The target was an archaeal DUF6782 domain-containing protein.

Target sequence: MNSKERLKLSWKITNHINKKFCKNRLIIDKILFFNSIRKSKGCGVVHGFYDSNSKMIGIKNDISLIEQIETLCHELTHAYQHQIEKNNKLVHNKVGNKIFSKFMKSTEDILKISLSR

Starting nanobody (numbered sequentially along the chain): QVQLQESGGGLVQAGGSLRLSCAASGTDFSLFRMGWYRQAPGKEREFVATITYFGATKYADSVKGRFTISRDNAKNTVYLQMNSLKPEDTAVYYCAVAAWRSGGGVNSMDYWGQGTQVTVSS

Modelled complex:
């Protein structure tokens, strides 16, 4: 999958999650892929980030596509915490676990359709 | 609290096969990362294999090509198919899981099972 197709898939997933779980109220300005992402506070080893000021998502370029999609779901969960739950502290807690699980389960359905067809 | 139940361990001859299973319960959320670790007598616990929710896998060099990790997300269960077993594979095998990708490396797992003994006779 080339970088253009990857970005298209990333937005397909984002728009689906936004519609299904966020009433289309989630704002994501950009999704960018980077060769180097520094460790963010509270996240440990960093495959991506969500920046609450710019509302962009960054994803590490040199990991597998599957890992990039999992990272997208992770950062969309932080966007949800920030914009929908109105929480400025983006933490990994039990409520976040449930939201992340919903995003990943819904994304799995998209991936099965996209990959099998 | 997440509970982990390993099964499938036992005694097997060198060259044989075993299939380990680990079912996770006590949670209403999907587990992101599931994996297997092992500890031989007198040694440190070591990484064997992990699998993510969408199926990204990693293996220790010592087991690549012989062991296969898989998972069933509907059952919250992880499996380890162990083929071409060697006496040096003898260890207690531990299931471990994590809810989020909160970190990498050795400290990424949140919950651990009690372990199941695998003994490979020469």
């Amino acid at each position: 999958m080339n970088s253009k197709e990857r970005l298209k898939l990333s937005w397909k997933i984002t728009n689906h999650i936004n519609k299904k779980f966020c009433k289309n109220r989630l704002i994501i300005d950009k999704i960018l892929f980077f060769n180097s992402i520094r460790k963010s506070k509270g996240c440990g080893v960093v495959h991506g980030f969500y920046d609450s000021n710019s509302k962009m998502i960054g994803i590490k370029n040199d990991i597998s596509l599957i890992e990039q999609i999992e990272t997208l779901c992770h950062e969309l969960t932080h966007a949800y915490q920030h914009q929908i739950e109105k929480n400025n502290k983006l933490v990994h807690n039990k409520v976040g676990n449930k939201i992340f699980s919903k995003f990943m389960k819904s994304t799995e359905d998209i991936l099965k359709i996209s990959l099998s067809r | 609290q997440v509970q982990l139940q390993e099964s499938g361990g036992g005694l097997v001859q060198a060259g044989g096969s075993l299939r380990l299973s680990c079912a996770a319960s006590g949670t209403d959320f999907s587990l992101f990362r599931m994996g297997w670790y092992r500890q031989a007598p007198g040694k440190e616990r070591e990484f064997v294999a992990t699998i993510t929710y969408f199926g990204a896998t990693k293996y220790a060099d010592s087991v690549k090509g012989r062991f296969t990790i898989s998972r069933d997300n509907a059952k919250n269960t992880v499996y380890l198919q162990m083929n071409s077993l060697k006496p040096e594979d003898t260890a207690v095998y531990y299931c471990a899981v994590a809810a989020w990708r909160s970190g990498g490396g050795v400290n990424s797992m949140d919950y651990w099972g009690q372990g199941t003994q695998v003994t490979v006779s020469s």

All structures and binding effects described here were predicted by computation, and none was measured.

Mutant 1 introduced F54V, G55N and W100N into the starting nanobody. In CDR2, F54 had packed against target I69, E70, M104, T107, E108 and L111, while G55 grazed target I66 and E70. In CDR3, W100 had lain against target H74, T77, H78, H92, G96, N97 and F100, hydrogen-bonding to N97. The mutant ranked far lower than its parent, and no reliable complex was predicted. Shrinking both aromatic residues probably removed much of the buried surface.

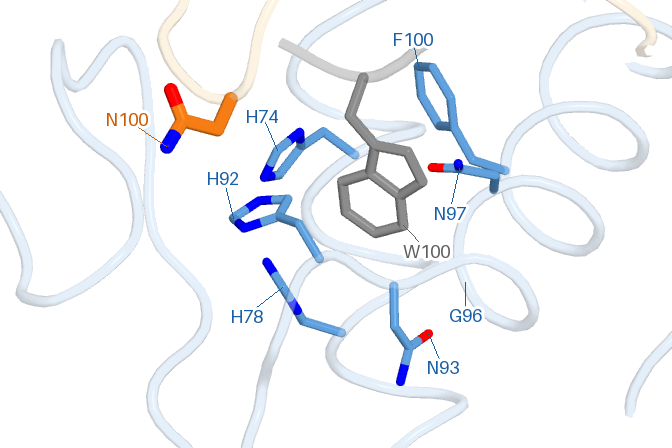
W100N, overlaid on the parent's pose near target H74, H78, H92 and F100, with the old side chain gray, the new one orange and target residues blue. These views use one predicted model apiece and draw its polar contacts as dashes; the text follows the consensus of the predictions, so the two can differ.

Mutant 2 carried F54K, R101G, S102F and G104W. Besides replacing F54, it removed a salt bridge from binder R101 to target E70 and a hydrogen bond to target H47. Binder S102 and G104 had only brushed target loops. It scored far below the parent, with no dependable pose. A lysine among the nonpolar neighbors of position 54 may have been costly, as may the added bulk in CDR3.

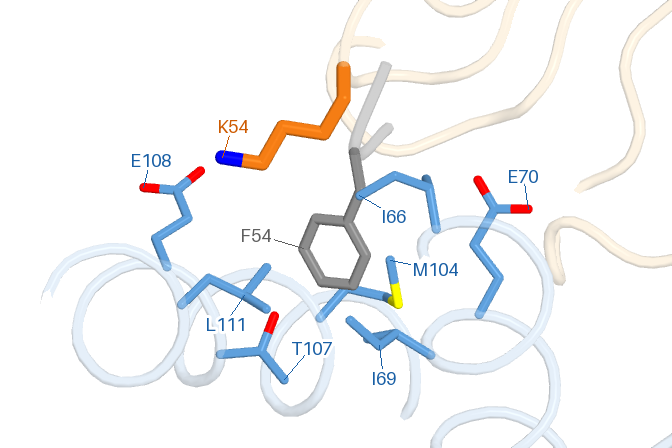
F54K among target I69, E70, M104 and L111.

In mutant 3, D28S accompanied F54P, W100Q and S102D. D28, in CDR1, had formed a salt bridge with target K98, and binder F54 and W100 had made the broadest contacts. The mutant ranked far lower, and its placement on the target was uncertain. Losing a charge pair along with both large rings was a plausible cause.

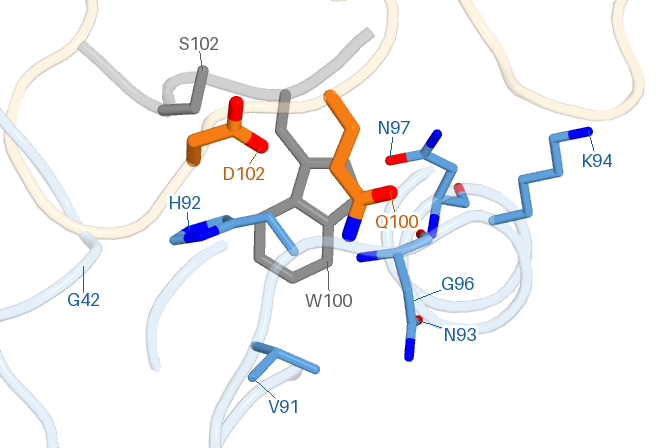
W100Q and S102D, overlaid on the parent's pose near target H92, G96 and N97.

Mutant 4 combined S30Y, Y53L, F54W and S102R. Binder S30 had made a backbone hydrogen bond to target S101, and binder Y53, next to F54, had packed against target M104 and E108 and hydrogen-bonded to the latter. This combination fell far below the parent and yielded no trustworthy structure. Larger rings at 30 and 54 may have crowded the target helices, and leucine could not supply the hydroxyl of Y53.

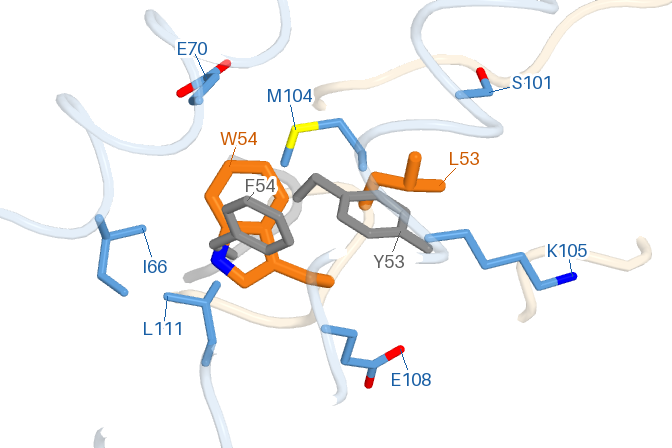
F54W and Y53L beside target E70, M104, E108 and L111.

The substitutions in mutant 5 were F32N, F54L and R101S. In CDR1, F32 had rested on target E70, F100 and M104, adjoining the patch covered by binder F54, and binder R101 had paired with the same E70. The mutant ranked higher and became the parent. L54 kept most of the phenylalanine's packing and its backbone hydrogen bond to target E70. Binder N32 packed only on target F100, while binder S101 met target H92 and made a backbone hydrogen bond to target N97. Binder A56 also gained contact with target I66. Leucine appeared to suit the nonpolar patch and the R101 salt bridge seemed dispensable, although no single substitution could be credited.

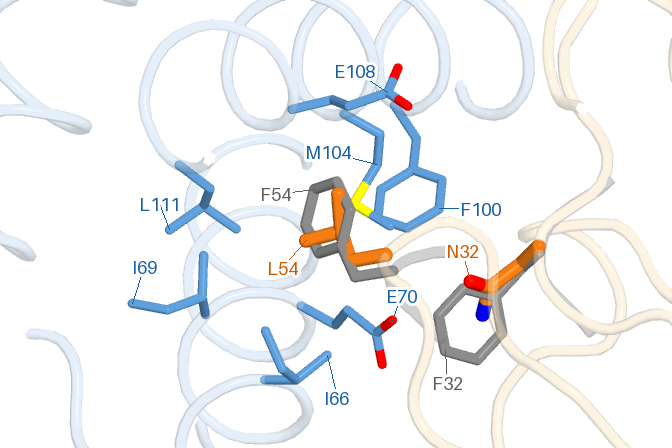
F54L and F32N near target I69, E70, F100, M104 and L111.

Mutant 6 made the substitutions S30T, L54N and G103R. Binder S30 had bonded to target S101, L54 had covered the patch around target I69, M104 and L111, and binder G103 had no persistent contact. It scored far below the parent, without a credible pose. Asparagine is close to leucine in size but polar, so burying it here was probably unfavorable.

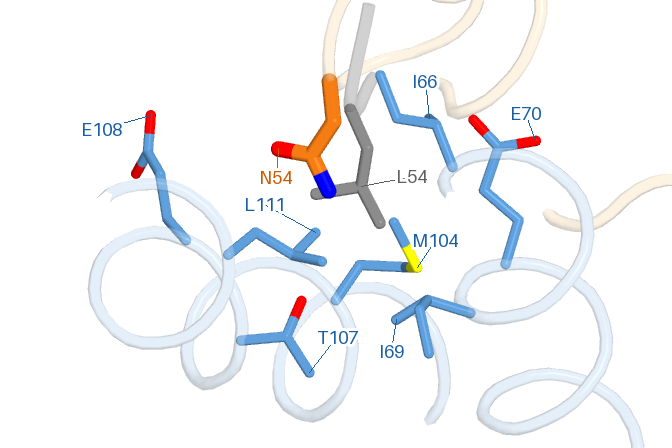
L54N among target I69, E70, M104 and L111.

Mutant 7 paired L54Q with S101D and V106Y. L54 had occupied that same patch, binder S101 had contacted target H92 and N97, and binder V106 had no steady partner. The ranking was far lower, and the complex could not be modeled reliably. Again an amide had replaced a nonpolar side chain at 54, though the new charge at 101 may also have mattered.

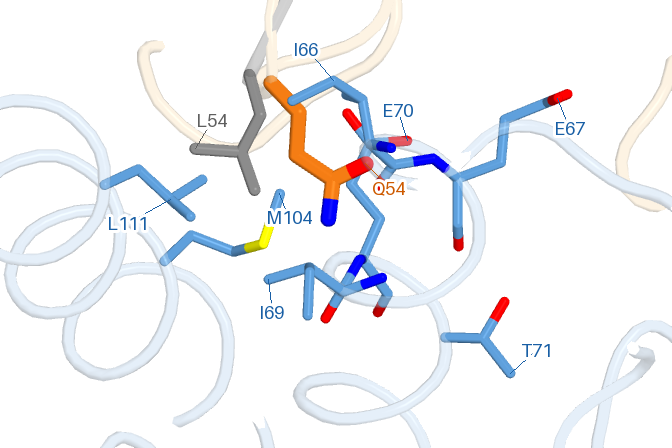
L54Q, overlaid on the parent's pose near target I69, E70, M104 and L111.

Mutant 8 comprised F29Y, the reversion N32F, and S108D. Binder F29 had packed against target N97 and K98, N32 had lain on target F100, and binder S108 had made no lasting contact. It scored above the parent, and all three substitutions were carried forward. Y29 kept the same partners, F32 regained target E70 and M104, and binder D108 remained unengaged. The restored aromatic packing was the likeliest source of the gain, which suggested that mutant 5 had improved despite F32N.

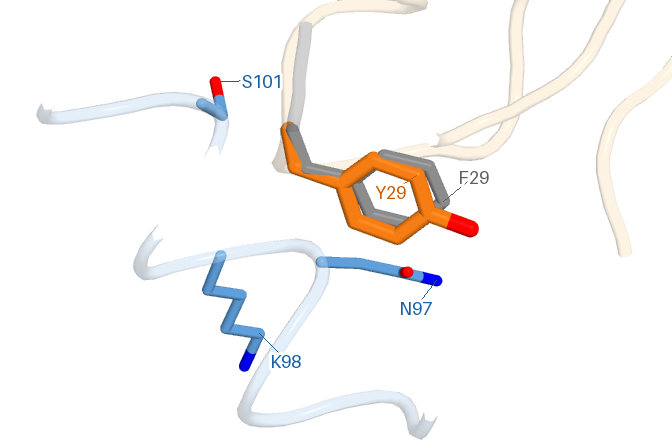
F29Y beside target N97, K98 and S101.

In mutant 9, the changes were D28E, Y53R, G55R and G105P. Binder D28 had paired with target K98, and Y53 had packed against target M104, K105 and E108, with a hydrogen bond to E108. Binder G55 had been marginal to the interface and G105 free of steady contacts. The mutant ranked lower. E28 lost the salt bridge, while R53 formed one with target E108 but packed only on M104. R55 and P105 added little. Binder L54 exchanged target L111 for I66, and binder K58 paired with target E67. The new charge pairs apparently did not repay the lost contacts.

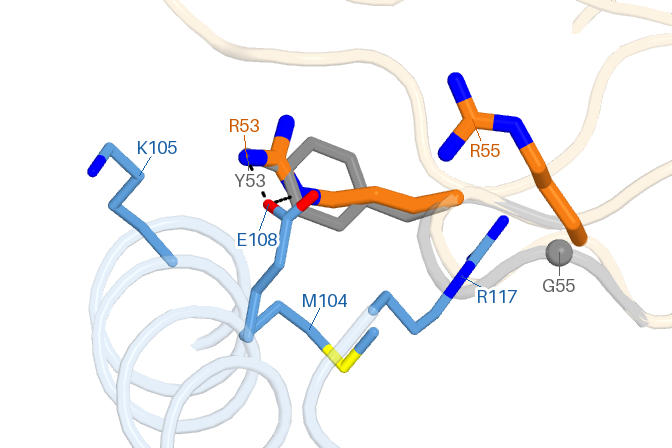
Y53R and G55R near target M104, K105 and E108.

Mutant 10 contained F32Y, Y53K and L54P, replacing binder residues that had all packed against target M104. L54 had also made the backbone hydrogen bond to target E70. It scored far below the parent, and no convincing pose emerged. Proline lacks an amide hydrogen and restricts the backbone, so it may have distorted CDR2 just as the loop lost its tyrosine ring.

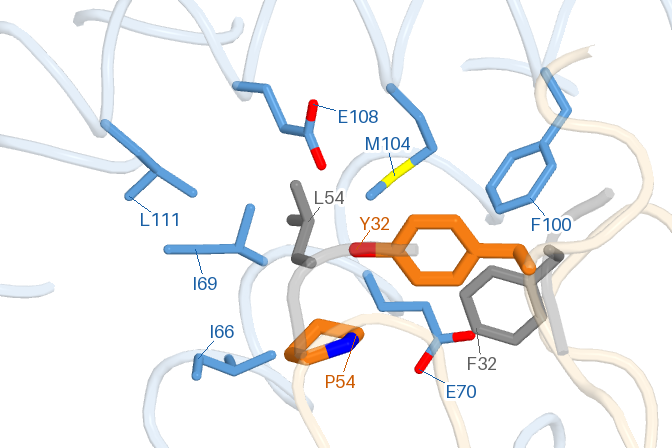
L54P and F32Y near target E70, F100, M104 and L111.

Mutant 11 combined D28E with K58V, A99M and G104E. Binder D28 had paired with target K98 and A99 had packed against target N97, whereas binder K58 and G104 had grazed target E67 and V45, respectively. The mutant ranked lower. E28 and V58 had no stable contacts, M99 only brushed target N97, and binder E104 skimmed target C43 and V45. The repeated loss of the salt bridge suggested that glutamate, despite its matching charge, had the wrong length for position 28.

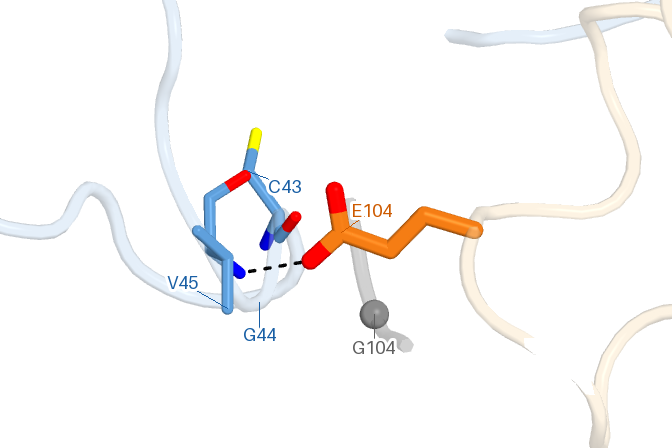
G104E near target C43, G44 and V45, with the parent overlaid on the mutant's pose.

Mutant 12 introduced F32P, Y53W, W100H and S101G. Binder F32 and Y53 had shared target M104, W100 had spanned the site between target H74, H92 and F100, and binder S101 had lightly touched the two histidines. Its score lay far below the parent's, and its binding mode was unresolved. Histidine offers much less surface than tryptophan, and proline removed the ring at 32, so packing probably suffered in both places.

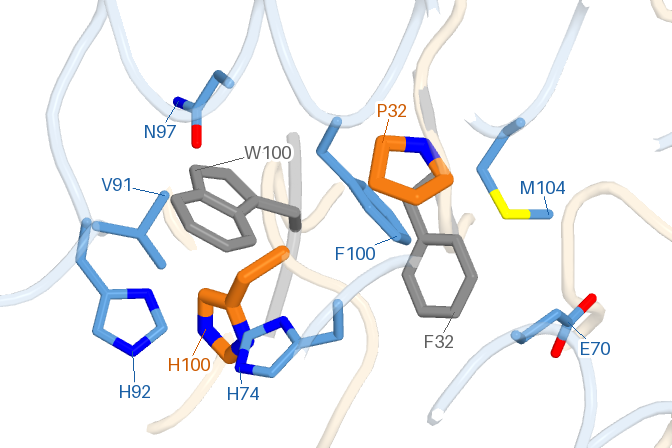
W100H and F32P near target H74, H92, F100 and M104.

Mutant 13 carried two reversions, Y29F and L54F, together with S102G. Binder Y29 had lain against target N97 and K98, L54 had packed around and hydrogen-bonded to target E70, and binder S102 had touched target H74. It ranked lower than the parent. F29 kept its partners, but G102 lost contact. F54 additionally reached target C73 and T107, yet lacked the backbone hydrogen bond. The larger ring may have shifted CDR2, although phenylalanine had made that bond in the starting design and the other changes could have contributed.

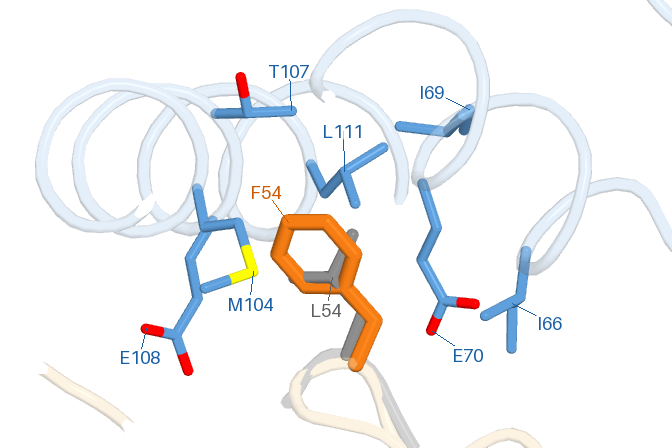
L54F among target I69, E70, M104, T107 and L111.

In mutant 14, S30F, Y53I, L54K and S102A were made together. Binder S30 had bonded to target S101, Y53 and L54 had packed around target M104 and E108, and binder S102 had rested on target H74. The mutant scored far below the parent and had no reliable pose. It echoed earlier combinations, with a bulky residue at 30 and a charge at 54, either of which might have disrupted the interface.

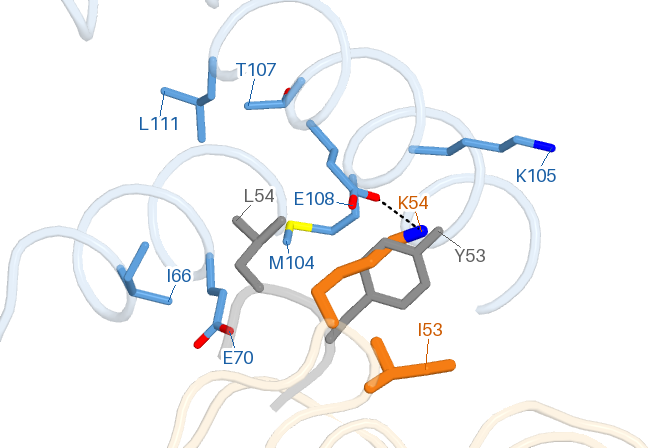
L54K and Y53I near target E70, M104, E108 and L111.

Mutant 15 comprised S30A, L31F, A99D and G103Y. Binder S30 had made its backbone bond to target S101, and L31 had no steady contact. In CDR3, A99 had packed against target N97 and G103 had grazed target V45. The mutant ranked higher and became the parent. A30 kept the backbone bond, which needs no side-chain hydroxyl, and D99 added a hydrogen bond to target N97. F31 remained unengaged, and Y103 only brushed target V45 and H74. Elsewhere, binder D28 gained packing on target K98, while binder A56 left target E67. The new bond from D99 was a plausible contributor, but it was not tested alone.

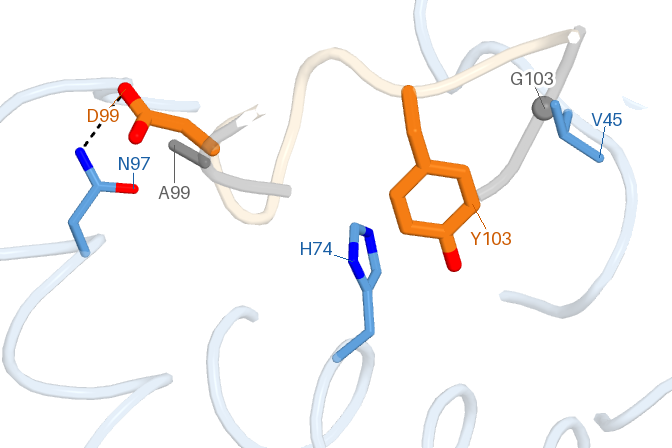
G103Y and A99D near target V45, H74 and N97, with the parent overlaid on the mutant's pose.

Mutant 16 carried Y53I, S101L and Y103L. Binder Y53 had covered target M104, K105 and E108, binder S101 had packed on target H92, and Y103 had been peripheral. It scored far below the parent. I53 retained only target M104 and L101 had no stable partner, although L103 reached target H47 and binder A56 touched target I66. Binder W100 lost target Q81 and its backbone bond to N97, and binder D28 lost packing on target K98. The leucines may have displaced CDR3 while isoleucine covered less of the target helix.

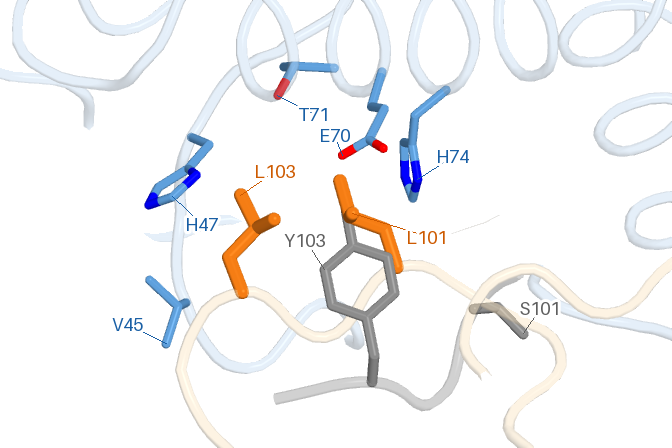
Y103L and S101L near target V45, H47 and H74, with the parent overlaid on the mutant's pose.

Mutant 17 combined D28E, Y29W, F32Y and Y53Q. Binder D28 had paired with target K98, Y29 had packed there and hydrogen-bonded to target N97, and F32 and Y53 had flanked target M104. The mutant ranked lower. W29 extended to target K94 and S101 but lost the hydrogen bond, while Y32 added one to target E70. E28 again made no steady contact, Q53 kept only target M104, and binder L54 lost target I69. The losses at 28 and 53, both seen before, probably outweighed the additions.

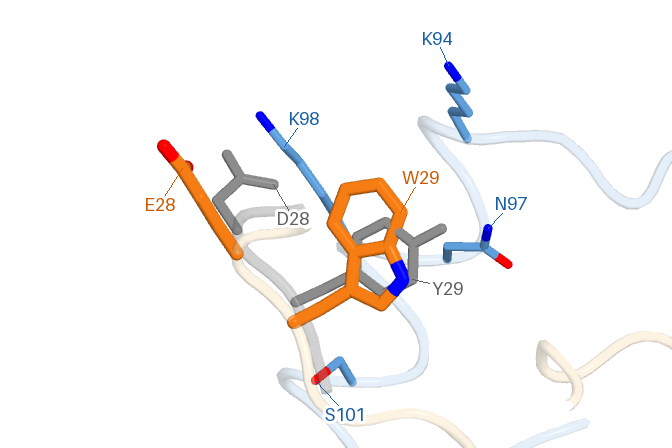
Y29W and D28E near target K94, N97, K98 and S101.

Mutant 15 was therefore the best design. It ranked far higher than the starting nanobody and had a confidently predicted interface, with the net substitutions F29Y, S30A, L31F, F54L, A99D, R101S, G103Y and S108D.

Final sequence: QVQLQESGGGLVQAGGSLRLSCAASGTDYAFFRMGWYRQAPGKEREFVATITYLGATKYADSVKGRFTISRDNAKNTVYLQMNSLKPEDTAVYYCAVADWSSYGGVNDMDYWGQGTQVTVSS

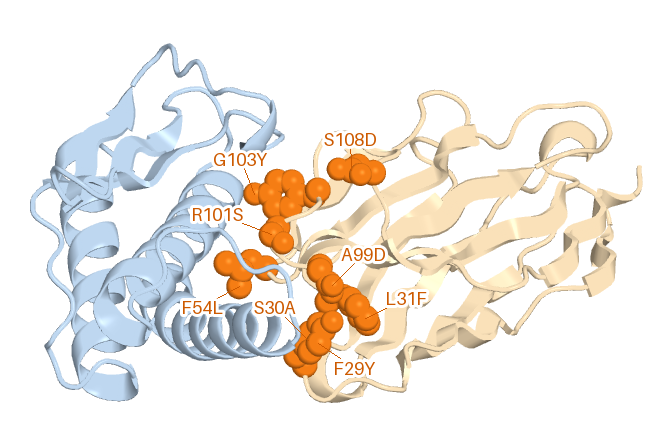
The final complex, with the target pale blue, the binder pale orange and side chains that differ from the start shown as orange spheres.

Overall, the predictions favored two anchors in the binder: tryptophan at 100, against target H74, H78, H92 and F100, and leucine at 54, against target I69, M104 and L111, with phenylalanine there a workable alternative. Between and beside them, they favored phenylalanine at 32 and tyrosine at 53, both packing on target M104. Target E70 was held by hydrogen bonds from binder T52 and the L54 backbone, and target E108 by one from framework N73. Around target N97, K98 and S101, the preferred binder residues were aspartate at 28 and 99, tyrosine at 29 and a small residue at 30, with serine at 101 near target H92.

The predictions disfavored mutants with a polar, charged, proline, valine or tryptophan residue at 54, any tested replacement of W100 or Y53, glutamate at 28, or a residue larger than serine at 30. Because every mutant carried several substitutions, these preferences remained inferences from combinations.